Interviewer: The target is the putative Se/S carrier protein-like domain-containing protein from Thermodesulfatator: MKVILLFPSIHYVLKAEKILKKEGVNLDLVPVPKEISSDCGMALEIKKDDLPLALKTLASKNLKPSSCQEKTPQGYQEVIL

The starting design is a 76-residue minibinder: NDEEEDAGATPEEREEARLFVARTIRLIRRARARGERLTDDDFDLMERGMRKARRYGLGRLLRELERLYAAARAAQ

This is the structural model for those sequences.
Amino acid sequence: MKVILLFPSIHYVLKAEKILKKEGVNLDLVPVPKEISSDCGMALEIKKDDLPLALKTLASKNLKPSSCQEKTPQGYQEVIL
Amino acid sequence: NDEEEDAGATPEEREEARLFVARTIRLIRRARARGERLTDDDFDLMERGMRKARRYGLGRLLRELERLYAAARAAQ
């Protein structure tokens, strides 16, 4: 089970990536699915089980995702942050 | 080993790589069109895109990104 973390710009995505990698969170830099945004960008994909650690780690650096999405058979659904 | 590389190259993985590379090109072109100075992270993103394009056989996009990278480096 994977979730996608969205941020306001590529700059924030890359900053978040560095922070999470230092904490040992396995992640991938991925394109944002078109179903979520027509203004194509990048996002971070992580295991859903890592989401609590990821959010805590980012919060300690005054960062938070603008959205967190999970792909389901019905499409993408926001995960409550 | 070709078998290991092929084992990692599903159609879904190739399409995701294609989109990654295409969006990298778009992001960098947009920044340059706005007169923005590219950062080391921007160049790193392009380099990651080129590695993906090489791995997944995206020759047209690879050449496009290589040209953009060279132009961006020359302007900086």
């Amino acid at each position: 089970m994977k979730v996608i973390l969205l941020f306001p710009s590529i700059h924030y995505v890359l900053k978040a990536e560095k922070i999470l990698k230092k904490e040992g969170v396995n992640l991938d830099l991925v394109p944002v699915p078109k179903e979520i945004s027509s203004d194509c960008g990048m996002a971070l994909e992580i295991k859903k089980d890592d989401l609590p650690l990821a959010l805590k780690t980012l919060a300690s650096k005054n960062l938070k995702p603008s959205s967190c999405q999970e792909k389901t058979p019905q499409g993408y659904q926001e995960v409550i942050l | 080993n070709d078998e290991e590389e092929d084992a990692g190259a599903t159609p879904e993985e190739r399409e995701e790589a294609r989109l990654f590379v295409a969006r990298t090109i778009r992001l960098i072109r947009r920044a340059r069109a706005r007169g923005e100075r590219l950062t080391d992270d921007d160049f790193d993103l392009m380099e990651r895109g080129m590695r993906k394009a090489r791995r997944y056989g995206l020759g047209r996009l690879l050449r496009e990104l290589e040209r953009l990278y060279a132009a961006a480096r020359a302007a900086q």

Designer: All structures and outcomes here come from computational prediction, not from measurement.

Interviewer: Is binding gained or reduced with E16W/L19W in the binder?

Designer: Greatly reduced, by prediction. The binder's Glu16 and Leu19, in helix 1, both rest against target Pro31. With tryptophan at both positions, the binder has no reliable placement. The large rings may crowd the proline, though neither can be blamed individually.

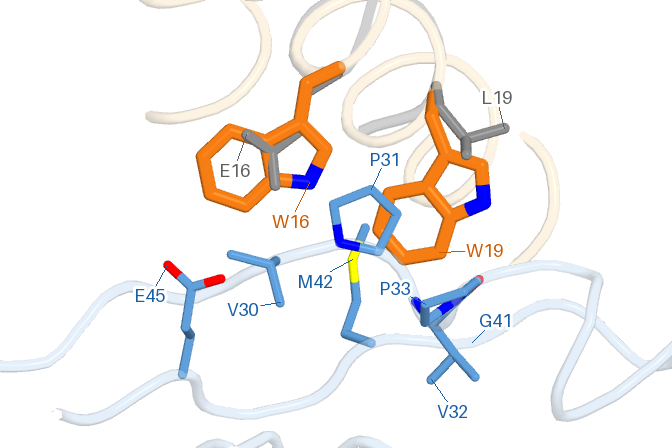
E16W/L19W is overlaid on the earlier pose near target Pro31, with old side chains gray, new ones orange and target residues blue. In every panel, a dashed line is a polar contact in that particular model; the text counts only contacts that most of the models share.

Interviewer: What consequence does F20W/R23P have for binding?

Designer: Predicted binding becomes much weaker. In helix 1, Phe20 lies against target Leu29, Pro31 and Met42, while Arg23 hydrogen-bonds to the backbone of target Val32 and Gly41. The variant finds no convincing docking. Proline cannot donate those bonds and tends to break helices, and tryptophan may be too large.

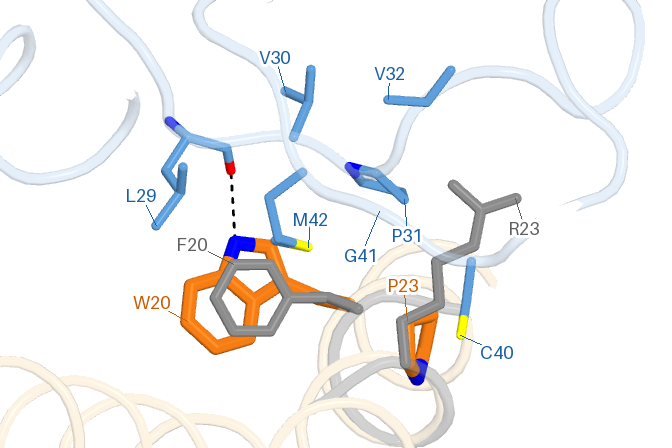
F20W/R23P is shown with target Leu29, Pro31, Gly41 and Met42.

Interviewer: Does R23N/A53G compromise binding relative to the starting design?

Designer: No, it's a predicted improvement, and this becomes the working design. Asn23 gives up arginine's packing around target Pro31 and Cys40 and its bond to Val32, but keeps the hydrogen bond to the Gly41 backbone. A short polar side chain may suit that loop better. Binder position 53, in helix 2, makes no lasting contact before or after, though it could contribute indirectly.

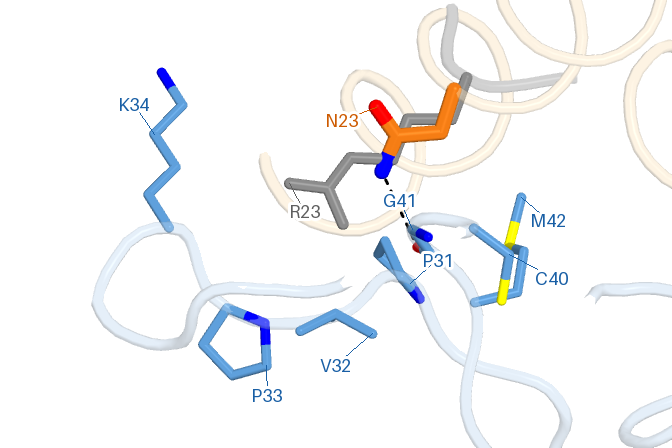
R23N is shown beside target Val32, Cys40 and Gly41.

Interviewer: Is binding gained or reduced with E16F/N23I?

Designer: Sharply reduced in the prediction, which yields no dependable arrangement of the complex. Isoleucine's side chain cannot replace the hydrogen bond from Asn23 to target Gly41, and phenylalanine brings a bulky ring where Glu16 meets target Pro31. Either could be responsible.

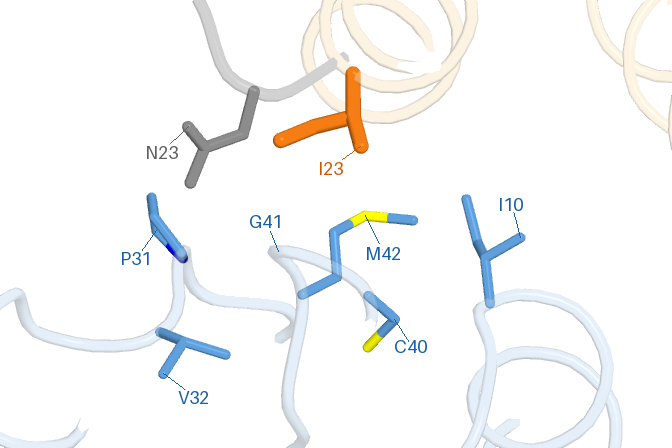
N23I is shown near target Cys40, Gly41 and Met42.

Interviewer: What does F20M/G53M do to binding?

Designer: It is predicted to weaken. Met20 still reaches target Met42 but loses phenylalanine's contacts with Leu29 and Pro31, suggesting that a flexible chain covers this hydrophobic strand surface less well than a flat ring. Met53 doesn't engage the target. New contacts, from Asn23 to target Met42 and Asp42 to target His11, don't make up the difference.

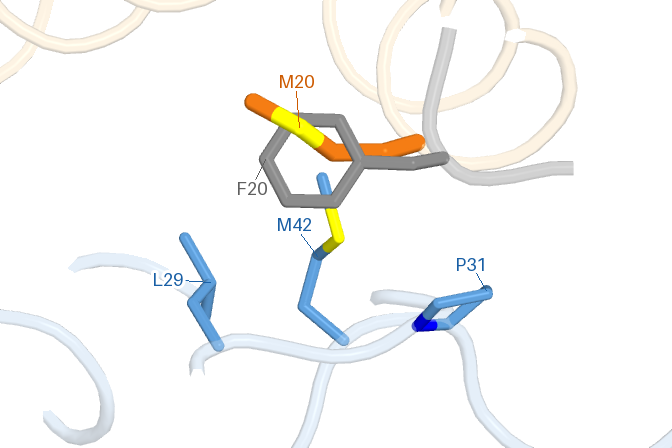
F20M is shown against target Leu29, Pro31 and Met42.

Interviewer: Does F20M/T24V compromise binding relative to the working design?

Designer: Yes, modelled binding suffers. This time Met20 touches target Pro31 and Met42 but misses Leu29. In the same helix, Thr24 only grazes target Met42, and Val24 makes no consistent contact. Losing ground again with methionine points toward position 20, without isolating it.

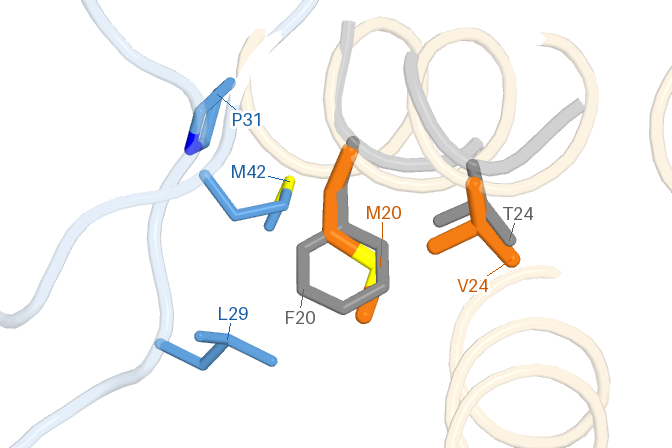
F20M/T24V is shown with target Leu29, Pro31 and Met42.

Interviewer: Is binding gained or reduced with N23Y/D41A?

Designer: Predicted binding falls a long way, and the binder shifts on the target. Tyr23 trades the hydrogen bond to target Gly41 for packing against Leu14, Leu29 and Met42. In helix 2, Asp41's salt bridge to target Lys18 disappears, and Ala41 sits against target Pro31 instead. The shift makes the effects hard to separate.

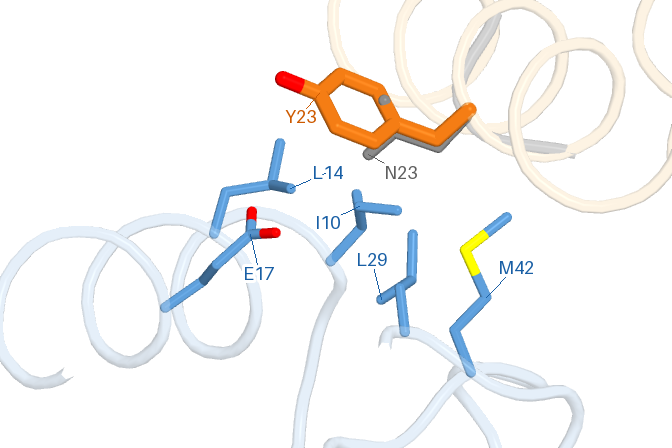
N23Y is shown near target Leu14, Leu29 and Met42, with the old binder overlaid on the new pose.

Interviewer: What consequence does T24V/D41G have?

Designer: Essentially none for predicted binding, so the working design stays. Val24 loses threonine's faint contact with target Met42. Gly41 gives up the salt bridge to target Lys18 and merely brushes Leu14. Neither lost interaction appears essential, perhaps in the salt bridge's case because water competes for the charges.

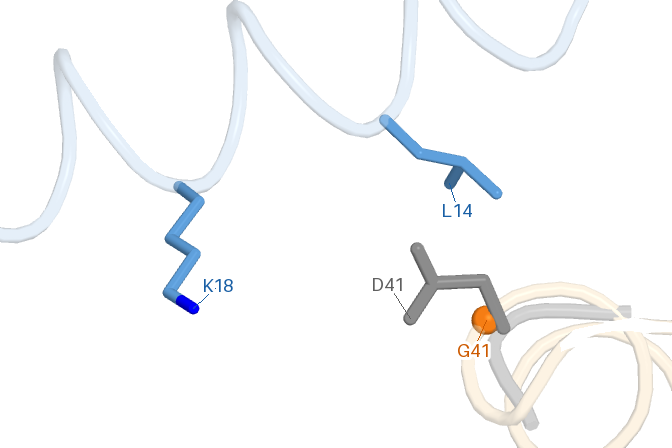
D41G is shown opposite target Leu14 and Lys18.

Interviewer: Does D41N/R48Y compromise binding?

Designer: No, it roughly matches the working design in the prediction, but docks differently and isn't kept. The salt bridges from helix 2, Asp41 to target Lys18 and Arg48 to target Glu17, are gone. Asn41 instead hydrogen-bonds to the backbone of target Val32 and touches Lys34, while Tyr48 leans on target Cys40. These loop contacts may compensate, so this doesn't show that Arg48 is dispensable in the original arrangement.

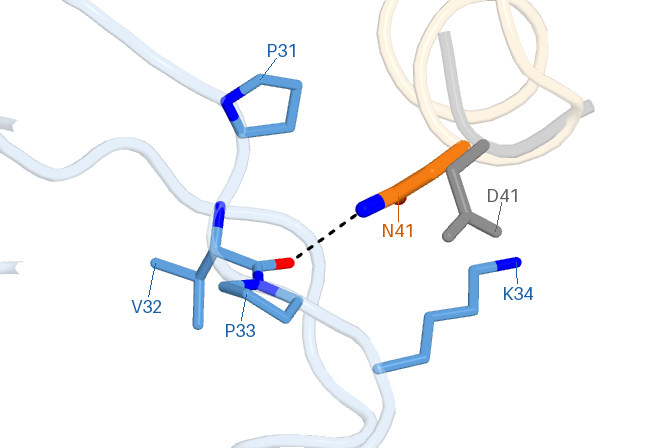
D41N is shown near target Val32 and Lys34, with the old binder overlaid on the new pose.

Interviewer: Is binding gained or reduced with T24W/R26N?

Designer: Heavily reduced, as computed, with no trustworthy placement. Thr24 only skims target Met42, and Arg26, also in helix 1, has no regular partner on the target, so lost contacts explain little. Since valine seems tolerated at position 24, tryptophan may simply lack room, though a role for Arg26 can't be excluded.

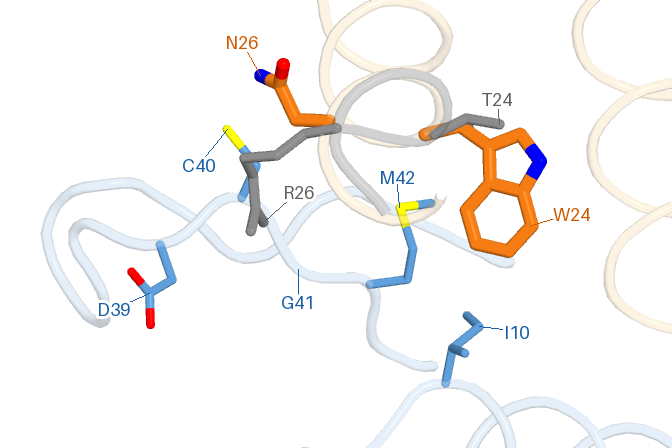
T24W/R26N is shown with target Ile10, Asp39, Cys40 and Met42.

Interviewer: How does E16M/D41Y affect binding?

Designer: It is expected to become much weaker. Met16 keeps the contact with target Pro31, and Tyr41 replaces the salt bridge with packing against target Leu14 and Lys18. Elsewhere, Asn23 and Arg26 reach target Cys40 and Arg30 pairs with target Asp39, but Phe20 comes away from target Pro31. That loss may matter, although the contacts don't clearly explain so large a drop.

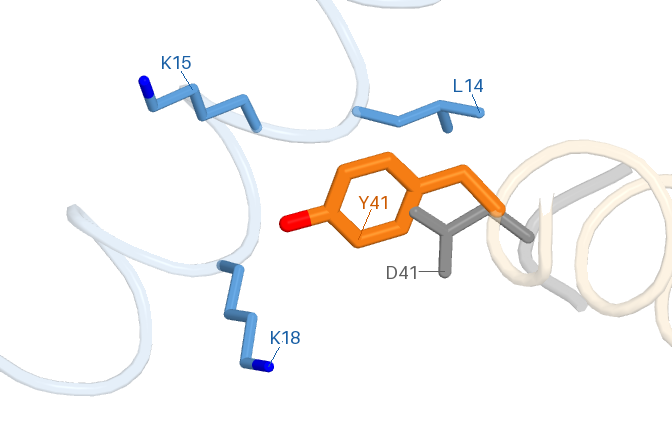
D41Y is shown beside target Leu14, Lys15 and Lys18.

Interviewer: Does E16D/F20Y compromise binding?

Designer: Yes, the prediction is worse. The shorter Asp16 hardly reaches target Pro31, and Tyr20 loses that proline while keeping target Leu29 and Met42. The same extra contacts with target Cys40 and Asp39 appear again. Covering the proline seems to be worth more than these additions along the loop.

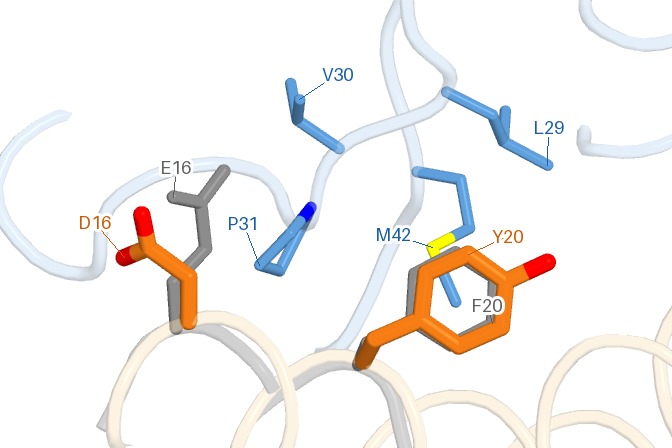
E16D/F20Y is shown with target Leu29, Pro31 and Met42.

Interviewer: Is binding gained or reduced with E16L/N23Y?

Designer: Greatly reduced in the model, which leaves the binder's position uncertain. Leucine changes the shape that Glu16 presents to target Pro31, and tyrosine is probably too long to reproduce Asn23's hydrogen bond to target Gly41. Their shares of the loss are unknown.

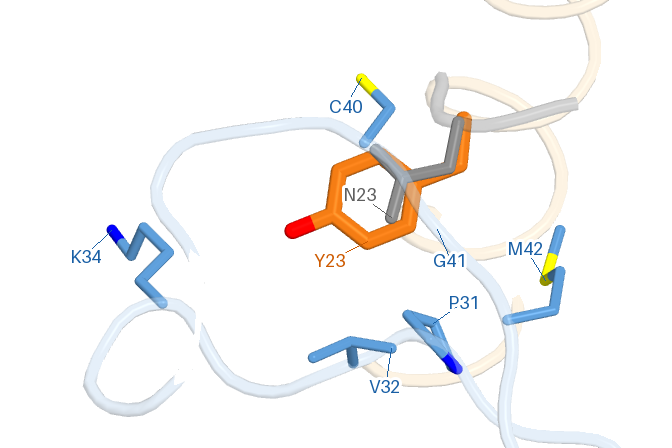
N23Y is shown near target Pro31, Cys40 and Gly41.

Interviewer: What consequence does D42L/G59R have for binding?

Designer: Predicted binding becomes stronger, and both mutations join the working design. Asp42, in helix 2, has no stable target contact, whereas Leu42 nestles against Ile10 and His11 on a target helix. Putting a hydrophobic side chain in place of a charge beside that isoleucine is a plausible source of the gain. Position 59, in helix 3, has no lasting contact either way, but its contribution isn't separated out.

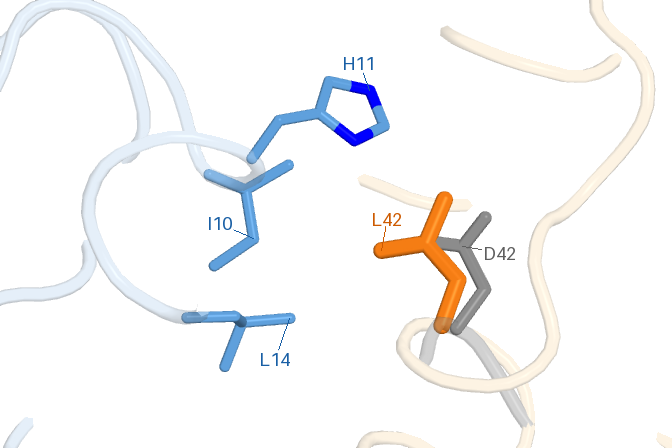
D42L is shown with target Ile10, His11 and Leu14.

Interviewer: Does E15A/E16T compromise binding relative to this working design?

Designer: No, predicted binding is about equal, and the mutations aren't carried forward. Ala15 drops glutamate's marginal contact with target Lys34, while Thr16 still rests on target Pro31. Position 16 therefore seems not to need a negative charge.

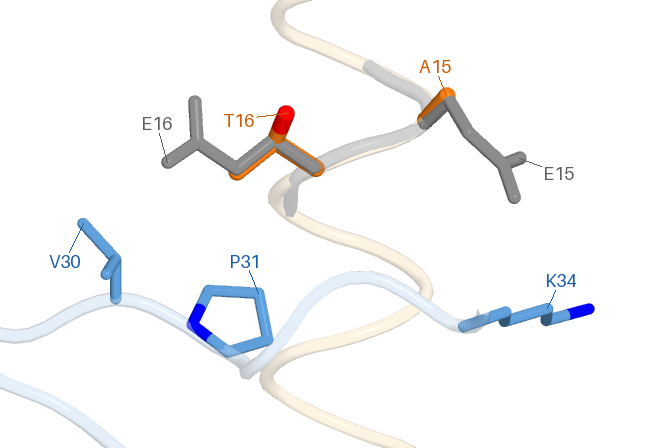
E15A/E16T is shown near target Val30, Pro31 and Lys34.

Interviewer: Is binding gained or reduced with F20M/N23Y?

Designer: Reduced, according to the prediction. Met20 covers target Leu29, Pro31 and Met42 and adds Val30. Tyr23 lies against target Cys40, Gly41 and Met42, but without asparagine's hydrogen bond. Leu45 gains target Met42, while Leu27 loses target Cys40 and Arg48 loses target Leu29. The added packing apparently doesn't replace what is lost.

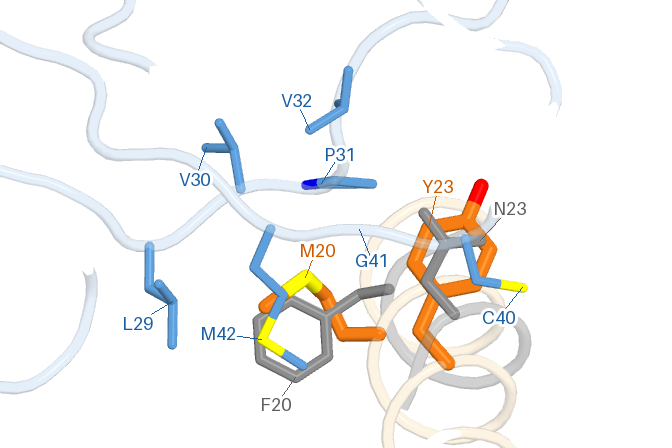
F20M/N23Y is shown with target Leu29, Pro31, Gly41 and Met42.

Interviewer: Which design comes out best overall?

Designer: The one carrying R23N/D42L/A53G/G59R. It is predicted to bind far better than the start, with a confidently modelled interface. Its sequence is: NDEEEDAGATPEEREEARLFVANTIRLIRRARARGERLTDDLFDLMERGMRKGRRYGLRRLLRELERLYAAARAAQ

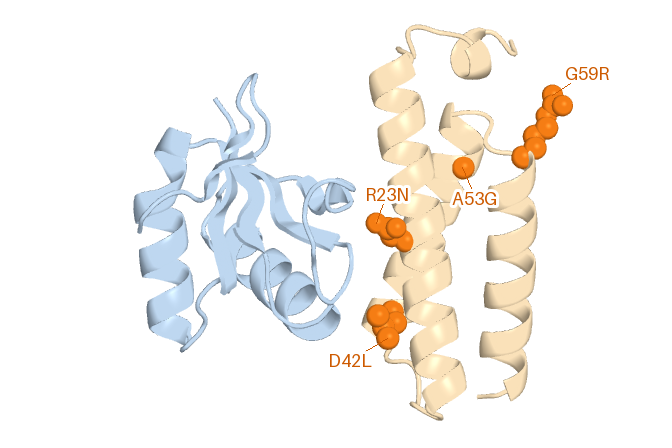
The final complex is shown with the target pale blue, the binder pale orange and side chains that differ from the start as orange spheres.

Interviewer: What does this target want from a binder?

Designer: The predictions favor hydrophobic packing on either side of a backbone hydrogen bond. On helix 1, that means phenylalanine at 20 over target Leu29, Pro31 and Met42, with Leu19 and glutamate or threonine at 16 also covering the proline. Position 23 does best with a compact donor, asparagine, for target Gly41. Binder Leu27, Leu42 and Leu45 then gather around target Ile10.

Polar contacts complete the interface: Arg30 bonds to the backbone of target Asp39, Arg48 pairs with target Glu17, and Asp41 makes an apparently optional bridge to target Lys18.

The predictions disfavor designs that replace Phe20 with methionine, tyrosine or tryptophan, put proline, isoleucine or tyrosine at 23, or bring large hydrophobic residues to 16 or tryptophan to 19 or 24. Because the mutations come in pairs, each of these preferences remains an inference.